Interviewer: The target is RuvA, a subunit of the Holliday junction branch migration complex, from Bacillota: MIEFIIGDIVDIKEDFTIIQNNNIGYKVFSSSNSLRNLEIGKKNQMIYTQLNVREDGLFLFGFITEEEMEMFNLLLRVSKIGPKIGIGILSALNPNQLKLAIMNKDIFTLCKAPGIGKKTAERIVLELKDRIDINIELEIENINSINNGHDEAIEALISLGYSRFEVERSIRNLDVENMEVEEIIRNALKKLSKN

The starting binder is a nanobody: QVQLVESGGGLVQAGGSLRLSCAASGFTISNRLVWWYRQAPGKEREWVAAILVNGALIWYADSVKGRFTISRDNAKNTVYLQMNSLKPEDTAVYYCNVLVAGPGRPVEDYWGQGTQVTVSA

In silico complex, binder last:
Amino acid sequence: MIEFIIGDIVDIKEDFTIIQNNNIGYKVFSSSNSLRNLEIGKKNQMIYTQLNVREDGLFLFGFITEEEMEMFNLLLRVSKIGPKIGIGILSALNPNQLKLAIMNKDIFTLCKAPGIGKKTAERIVLELKDRIDINIELEIENINSINNGHDEAIEALISLGYSRFEVERSIRNLDVENMEVEEIIRNALKKLSKN
Amino acid sequence: QVQLVESGGGLVQAGGSLRLSCAASGFTISNRLVWWYRQAPGKEREWVAAILVNGALIWYADSVKGRFTISRDNAKNTVYLQMNSLKPEDTAVYYCNVLVAGPGRPVEDYWGQGTQVTVSA
């Protein structure tokens, strides 16, 4: 089994990247969240992978973070959820959003993923609620050391499920030095909800 | 229906304490962004405290830091604001706000009707 690939990002398409290692280009299918955080030409990029063996071929699925790969593996344990649907869920919801939706039994949020209806969303909650790693307590310890409003707003938006890249883009043009954390978060959410 | 109900307000002498509660029904608040705001007569609404992700992120406005403590009880679907060392300038209507947001969902902004806190000199 291939656990990860370290290599150079040669190409990025809508639903896969090509990562080159030792003159071999690997086609790695991924979520849009992972793909948005890759750059063509990036060297020594690590991608966590899972090999999927099908009648019609071998497919590599991969993610930039171990957390997203872990959530992908958990999703695959749910009946009727294969790799394509799992990628679709993680494209609609990053790992933090997915964990929160499952913990909160938020069927509405889960149903926003392509191919996920009410019954499937309820199954996801039922089968995964007791398997979700509750690292929220560890995040509390790390986050409570942050001591300015800009960094606090970034951490809040990441905890709501946005990527660091999206968050940093959303606040780039804000006058954050003259804004309180509440203002930064609300203005950033206006931008994030539009795009 | 989604509803937020604040309680625990009242009249208190300066230096006293009050505990406000924000009880939610119709949705779960355990991992949502919850704000406490206040509005004094003739003044703009201002935030005072916030909590997110089972207490992973907690903020206080400078005017209340060290005196107010925000917490939550997920079993009761309730967020609390413990207010100690109250001052007359803390007199206001206190509002609970729940902000529901995330990639691929609309921002939803829920407010309670407020609870009056009056601090006498």

Where does it sit?

Designer: On a largely helical surface. Binder CDR2 lies against target Ala156 and Leu160, framework residues meet Glu182, and CDR3 reaches Arg186 and Leu189. Numbering runs sequentially along each chain, without an antibody scheme. Every structure and binding effect here is a computed prediction, not a measurement.

Interviewer: Binder Leu52, in CDR2, rests against target Ala156 and Leu160. Is L52A likely to reinforce the interaction?

Designer: No, it likely leaves it as is. Alanine makes no lasting contact, and the pose shifts. Binder Trp47 loses its hydrogen bond to target Glu180, while binder Leu57 gains contact with Glu152, perhaps compensating. The starting design remains the running best.

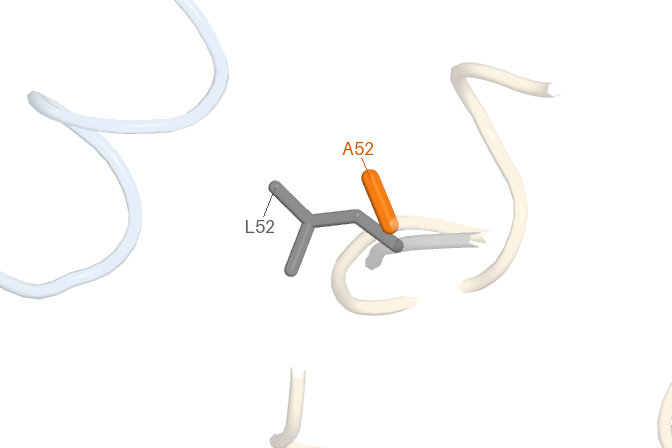
L52A, with the old binder laid onto the new pose and no target residue near enough to draw; close-ups show old side chains gray, new ones orange and target residues blue. These views use one predicted model apiece and draw its polar contacts as dashes; only those that persist from model to model count as bonds in the text.

Interviewer: Binder Trp59, also in CDR2, hydrogen-bonds to target Glu152 and touches it, Ala156 and Val181. How should the W59L variant rank against the running best?

Designer: Level in predicted binding, so it is not kept. The pose shifts, and leucine still touches Glu152 and Val181. The tryptophan's hydrogen bond seems dispensable.

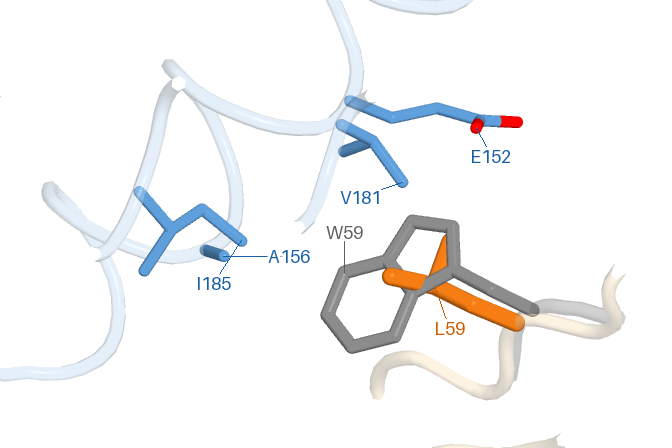
W59L with target Glu152, Ala156, Val181 and Ile185.

Interviewer: Binder Leu57 in CDR2 contacts target Glu155 and Ala156, while Arg105 in CDR3 grazes target Lys112. Which direction does binding move with L57F and R105L together?

Designer: Upward, in the prediction, and this becomes the running best. Phe57 adds contacts with target Ile143 and Glu152, and Leu105 settles against Lys112. Binder Val2 and Phe27 reach target Phe108, and binder Arg32 hydrogen-bonds to Thr109, though Trp47 loses its bond to Glu180. The broader ring may cover more surface, and removing arginine may ease repulsion from the lysine, but neither edit can be credited alone.

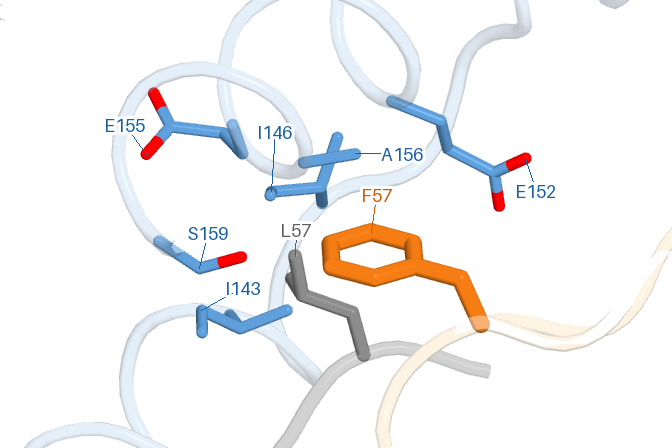
L57F with target Ile143, Glu152, Glu155 and Ala156.

Interviewer: Binder Arg32 in CDR1 now forms a salt bridge with target Asp106 alongside that hydrogen bond, and Leu99 in CDR3 touches target Leu189. Do R32T and L99Q together reduce the hold?

Designer: No, the predicted hold is about the same, and neither is kept. Thr32 has no stable partner, and Gln99 only brushes Arg186 and Leu189. As the pose shifts, binder Val2 and Phe27 leave Phe108, Phe57 leaves Ile143, and Trp35 gains contact with target Arg186. The contacts don't explain why those losses cost so little.

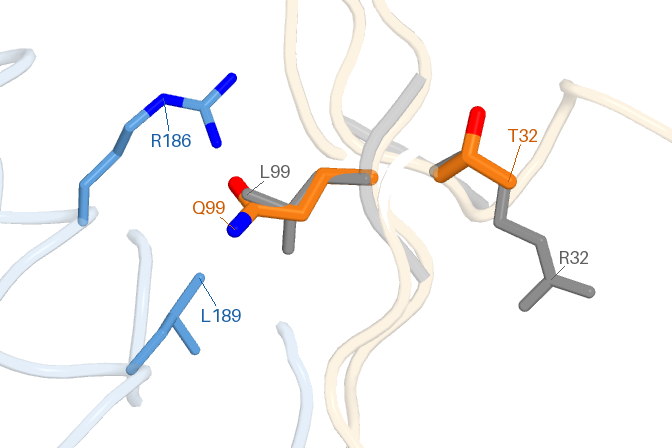
R32T and L99Q, with the old binder laid onto the new pose and target Arg186 and Leu189 drawn.

Interviewer: Back to binder Leu99, against target Leu189. What's the effect of L99V?

Designer: Neutral, as modelled, so leucine stays. The shorter valine hardly reaches Arg186 or Leu189, and binder Trp35 again meets Arg186. Both variants suggest that close packing at position 99 matters little.

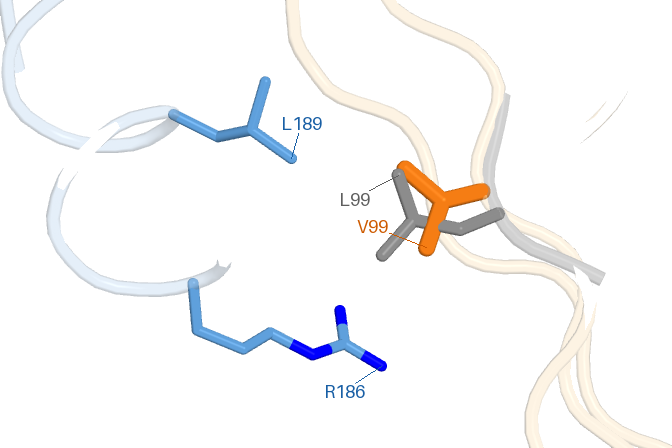
L99V with target Arg186 and Leu189.

Interviewer: Binder Asp109 in CDR3 forms a salt bridge with target Arg186. Does D109E help or hurt?

Designer: Neither, by prediction, and aspartate stays. Glutamate makes the same bridge, presumably because the flexible side chains absorb the extra length.

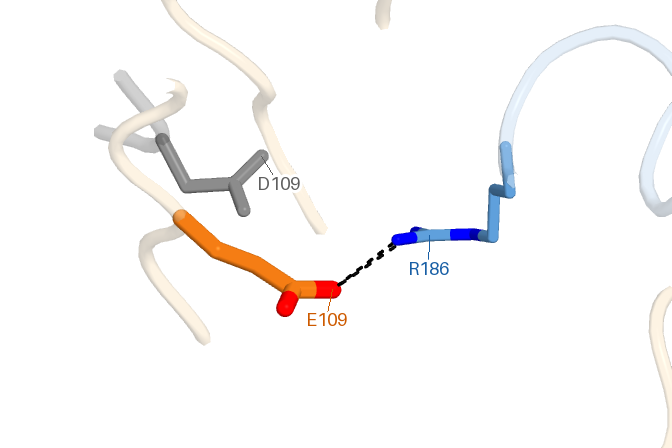
D109E with target Arg186.

Interviewer: Binder Trp35 in CDR1 lies against target Glu182 and Ile185. Is W35D likely to reinforce the interaction?

Designer: No, likely no real change, and it is not adopted. Aspartate pairs with Arg186 but sits close to the like charge of Glu182. Binder Tyr37 loses Glu182 and Trp47 loses Val181, while binder Ala50, Gly102 and Val107 gain contacts with Glu182, Ser193 and Lys190, respectively. Gains and losses may cancel.

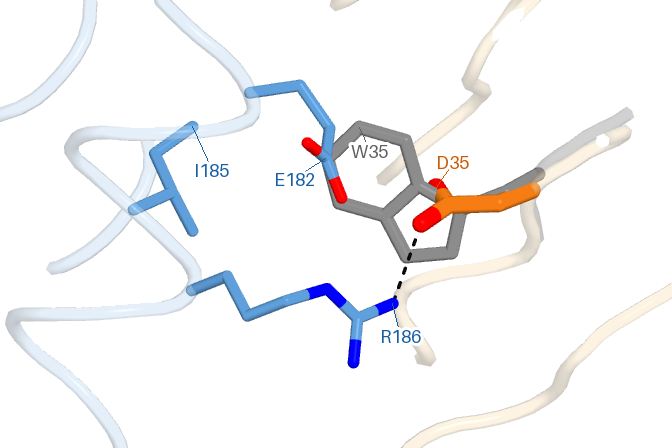
W35D with target Glu182, Ile185 and Arg186.

Interviewer: Binder Pro103 in CDR3 touches target Gln97, Gly161 and Tyr162. How should the P103F variant rank?

Designer: Far above the running best in predicted binding, and it takes over. Phenylalanine nestles against target Asn33, Arg36 and Asn94, and its backbone hydrogen-bonds to Gln97 and the backbone of Lys194. Binder Gly104 and Leu105 gain backbone-to-backbone bonds with Ala92 and Lys194, respectively. Leu105 also touches Ala92, while binder Ala101 loses its packing against Leu189. Proline restricts the backbone and has no amide hydrogen to donate, so replacing it probably lets the loop settle while the ring reaches a new patch.

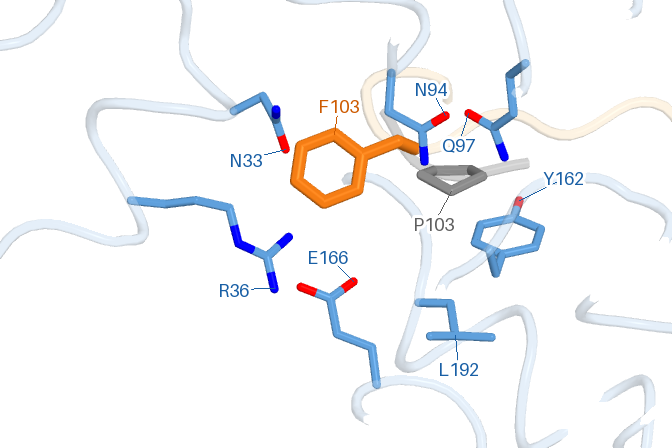
P103F with target Asn33, Arg36, Asn94, Gln97 and Tyr162.

Interviewer: Binder Pro106, in the same loop, only skims target Lys194. Which direction does binding move with P106Y?

Designer: Downward, in the model, so proline stays. Tyrosine reaches target Asn195, but binder Leu105 loses its contact with Ala92 and its backbone bond to Lys194. This proline's stiffness may keep its neighbour in place.

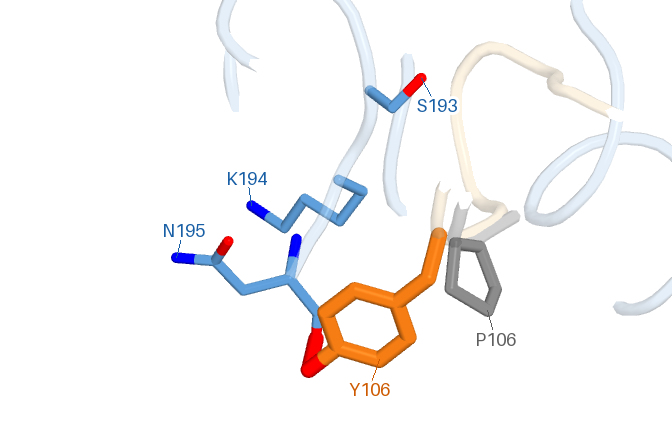
P106Y with target Ser193, Lys194 and Asn195.

Interviewer: Binder Phe57 rests on target Glu155 and Ala156, and Asn97 in CDR3 hydrogen-bonds to target Arg186. Do F57V and N97R together reduce the hold?

Designer: Yes, the predicted hold falls sharply, and both are dropped. The variant cannot be placed reliably on the target, so its contacts are unknown. Arginine might repel Arg186, and valine might cover too little surface, but their effects cannot be separated.

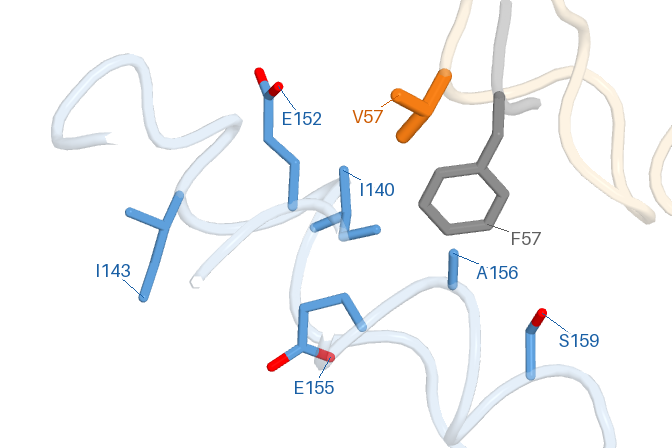
F57V with target Ile143, Glu152, Glu155 and Ala156.

Interviewer: The backbone of binder Gly102 in CDR3 hydrogen-bonds to target Tyr162 and Ser193. The effect of G102A?

Designer: Positive, as computed, making it the new running best. Alanine keeps the same bonds, so the contacts don't explain the gain. Its methyl group may limit the loop's flexibility and favor the bound shape.

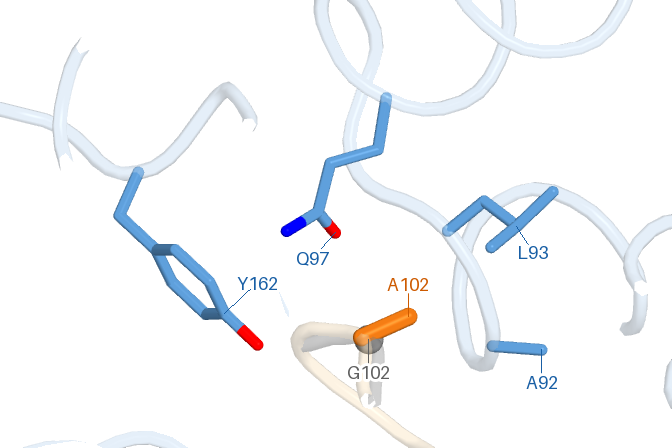
G102A with target Ala92, Leu93, Gln97 and Tyr162.

Interviewer: Binder Asp109 still pairs with target Arg186. With this altered loop, does D109E help or hurt?

Designer: Again neither, in the prediction, and it is not kept. The salt bridge persists, though binder Tyr110 loses a hydrogen bond to target Lys112. Either acid seems adequate.

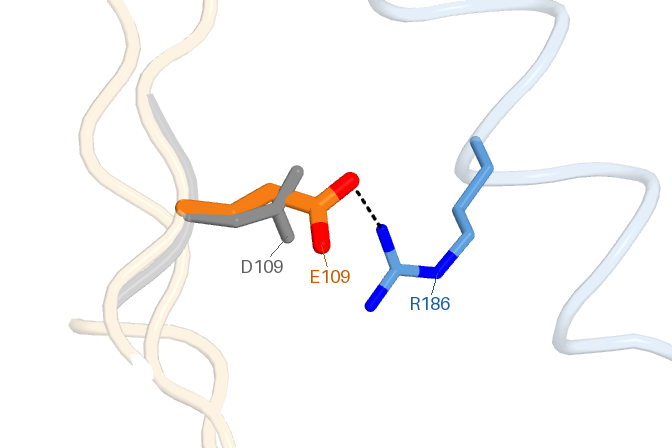
D109E in the altered loop, with target Arg186.

Interviewer: Binder Ala101 in CDR3 lightly contacts target Tyr162, Leu189 and Ser193. Is A101W likely to reinforce the interaction?

Designer: No, it likely undermines it severely, so alanine stays. Tryptophan presses against Leu160, Tyr162 and Leu189, but binder Ala102 loses its bond to Tyr162, and Phe103 and Leu105 lose their backbone bonds to Lys194. Phe103 gains contacts with target Ala92 and Leu93. The bulk probably pushes the loop out of alignment, costing more than the added packing returns.

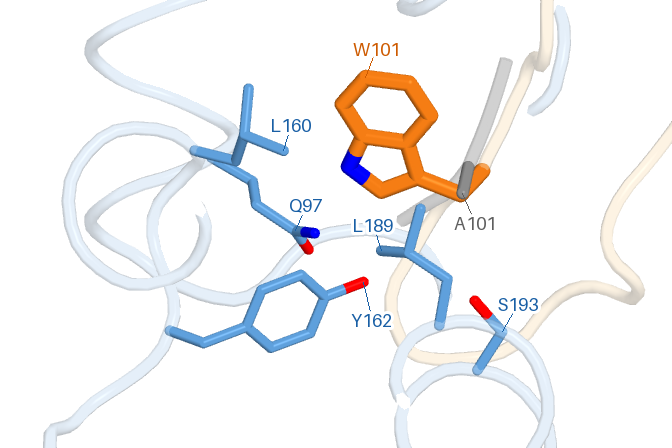
A101W with target Leu160, Tyr162, Leu189 and Ser193.

Interviewer: Binder Ala56 in CDR2 has no consistent target contact at this stage. How should the A56R variant rank?

Designer: Level with the running best in predicted binding, so it is set aside. Arginine hydrogen-bonds to the backbone of target Glu141, while binder Ala102 loses its bond to Ser193. A bond at the interface's edge may be worth little, or be offset by that loss.

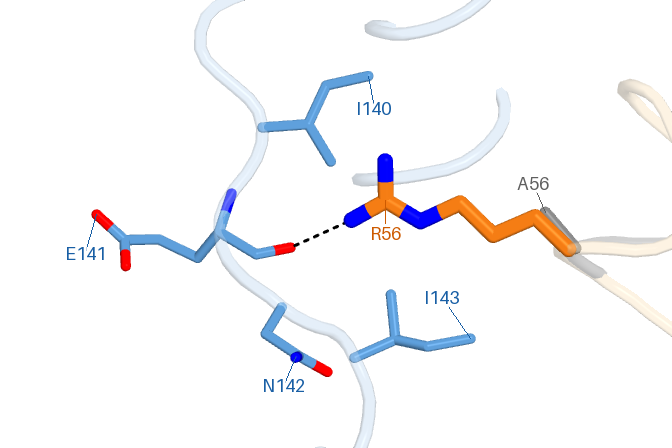
A56R with target Ile140, Glu141, Asn142 and Ile143.

Interviewer: Binder Gly104 bonds backbone to backbone with target Ala92, and Asp109 pairs with target Arg186. Which direction does binding move with G104L and D109Y together?

Designer: Steeply downward, by prediction, and neither is kept. Leu104 contacts target Ser32, Asn33, Arg36 and Ser91 but lacks the Ala92 bond, and Tyr109 scarcely meets Arg186. Binder Asn97 and Leu99 also lose Arg186, and Leu33 leaves Leu160, although Phe103 gains Tyr162. Crowding in the loop, the missing salt bridge or both could be responsible.

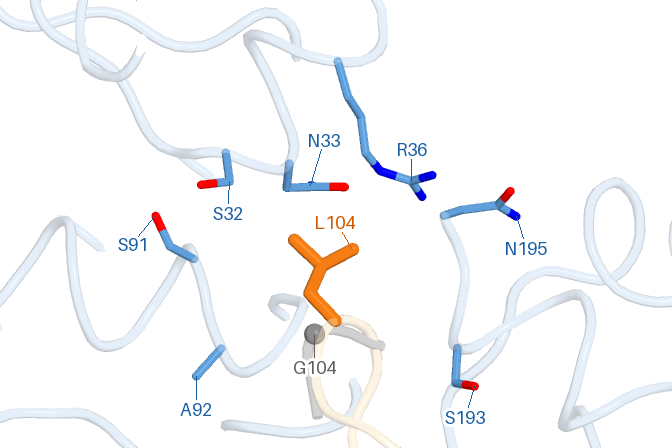
G104L with target Ser32, Asn33, Arg36, Ser91 and Ala92.

Interviewer: Which design comes out best overall?

Designer: The one carrying L57F, G102A, P103F and R105L, with a confidently modelled interface and far better predicted binding than the start: QVQLVESGGGLVQAGGSLRLSCAASGFTISNRLVWWYRQAPGKEREWVAAILVNGAFIWYADSVKGRFTISRDNAKNTVYLQMNSLKPEDTAVYYCNVLVAAFGLPVEDYWGQGTQVTVSA

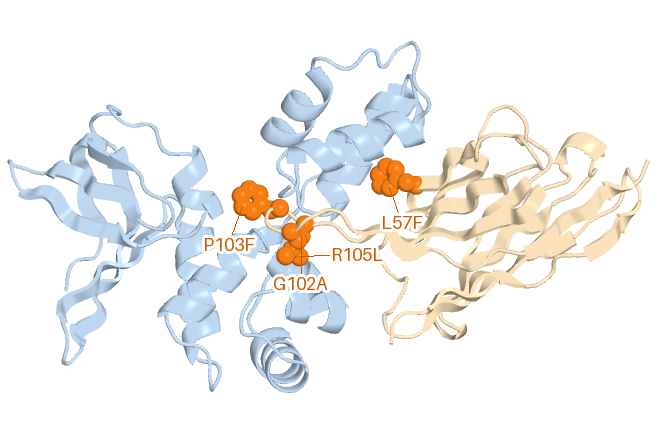
The final complex, with the target pale blue, the binder pale orange and side chains that differ from the start as orange spheres.

Interviewer: What does this target want from a binder?

Designer: The predictions favor a CDR3 whose backbone can bond to target Ala92, Gln97, Tyr162, Ser193 and Lys194. That means small alanines at binder positions 101 and 102, phenylalanine at 103 and proline at 106. Phe57 against the target's Ala156 helix and Leu105 beside Lys112 are favored as a pair.

They also support keeping Gly104 and giving target Arg186 polar partners, with Asn97 and either acid at 109, although the evidence against replacements comes from paired edits. Binder positions 32, 35, 52, 56, 59 and 99 tolerate the changes tried without predicted gain. Avoid bulk at 101, tyrosine at 106, and the pairs F57V with N97R and G104L with D109Y. Extra side-chain contact is a poor trade in these models when it costs the loop its backbone hydrogen bonds.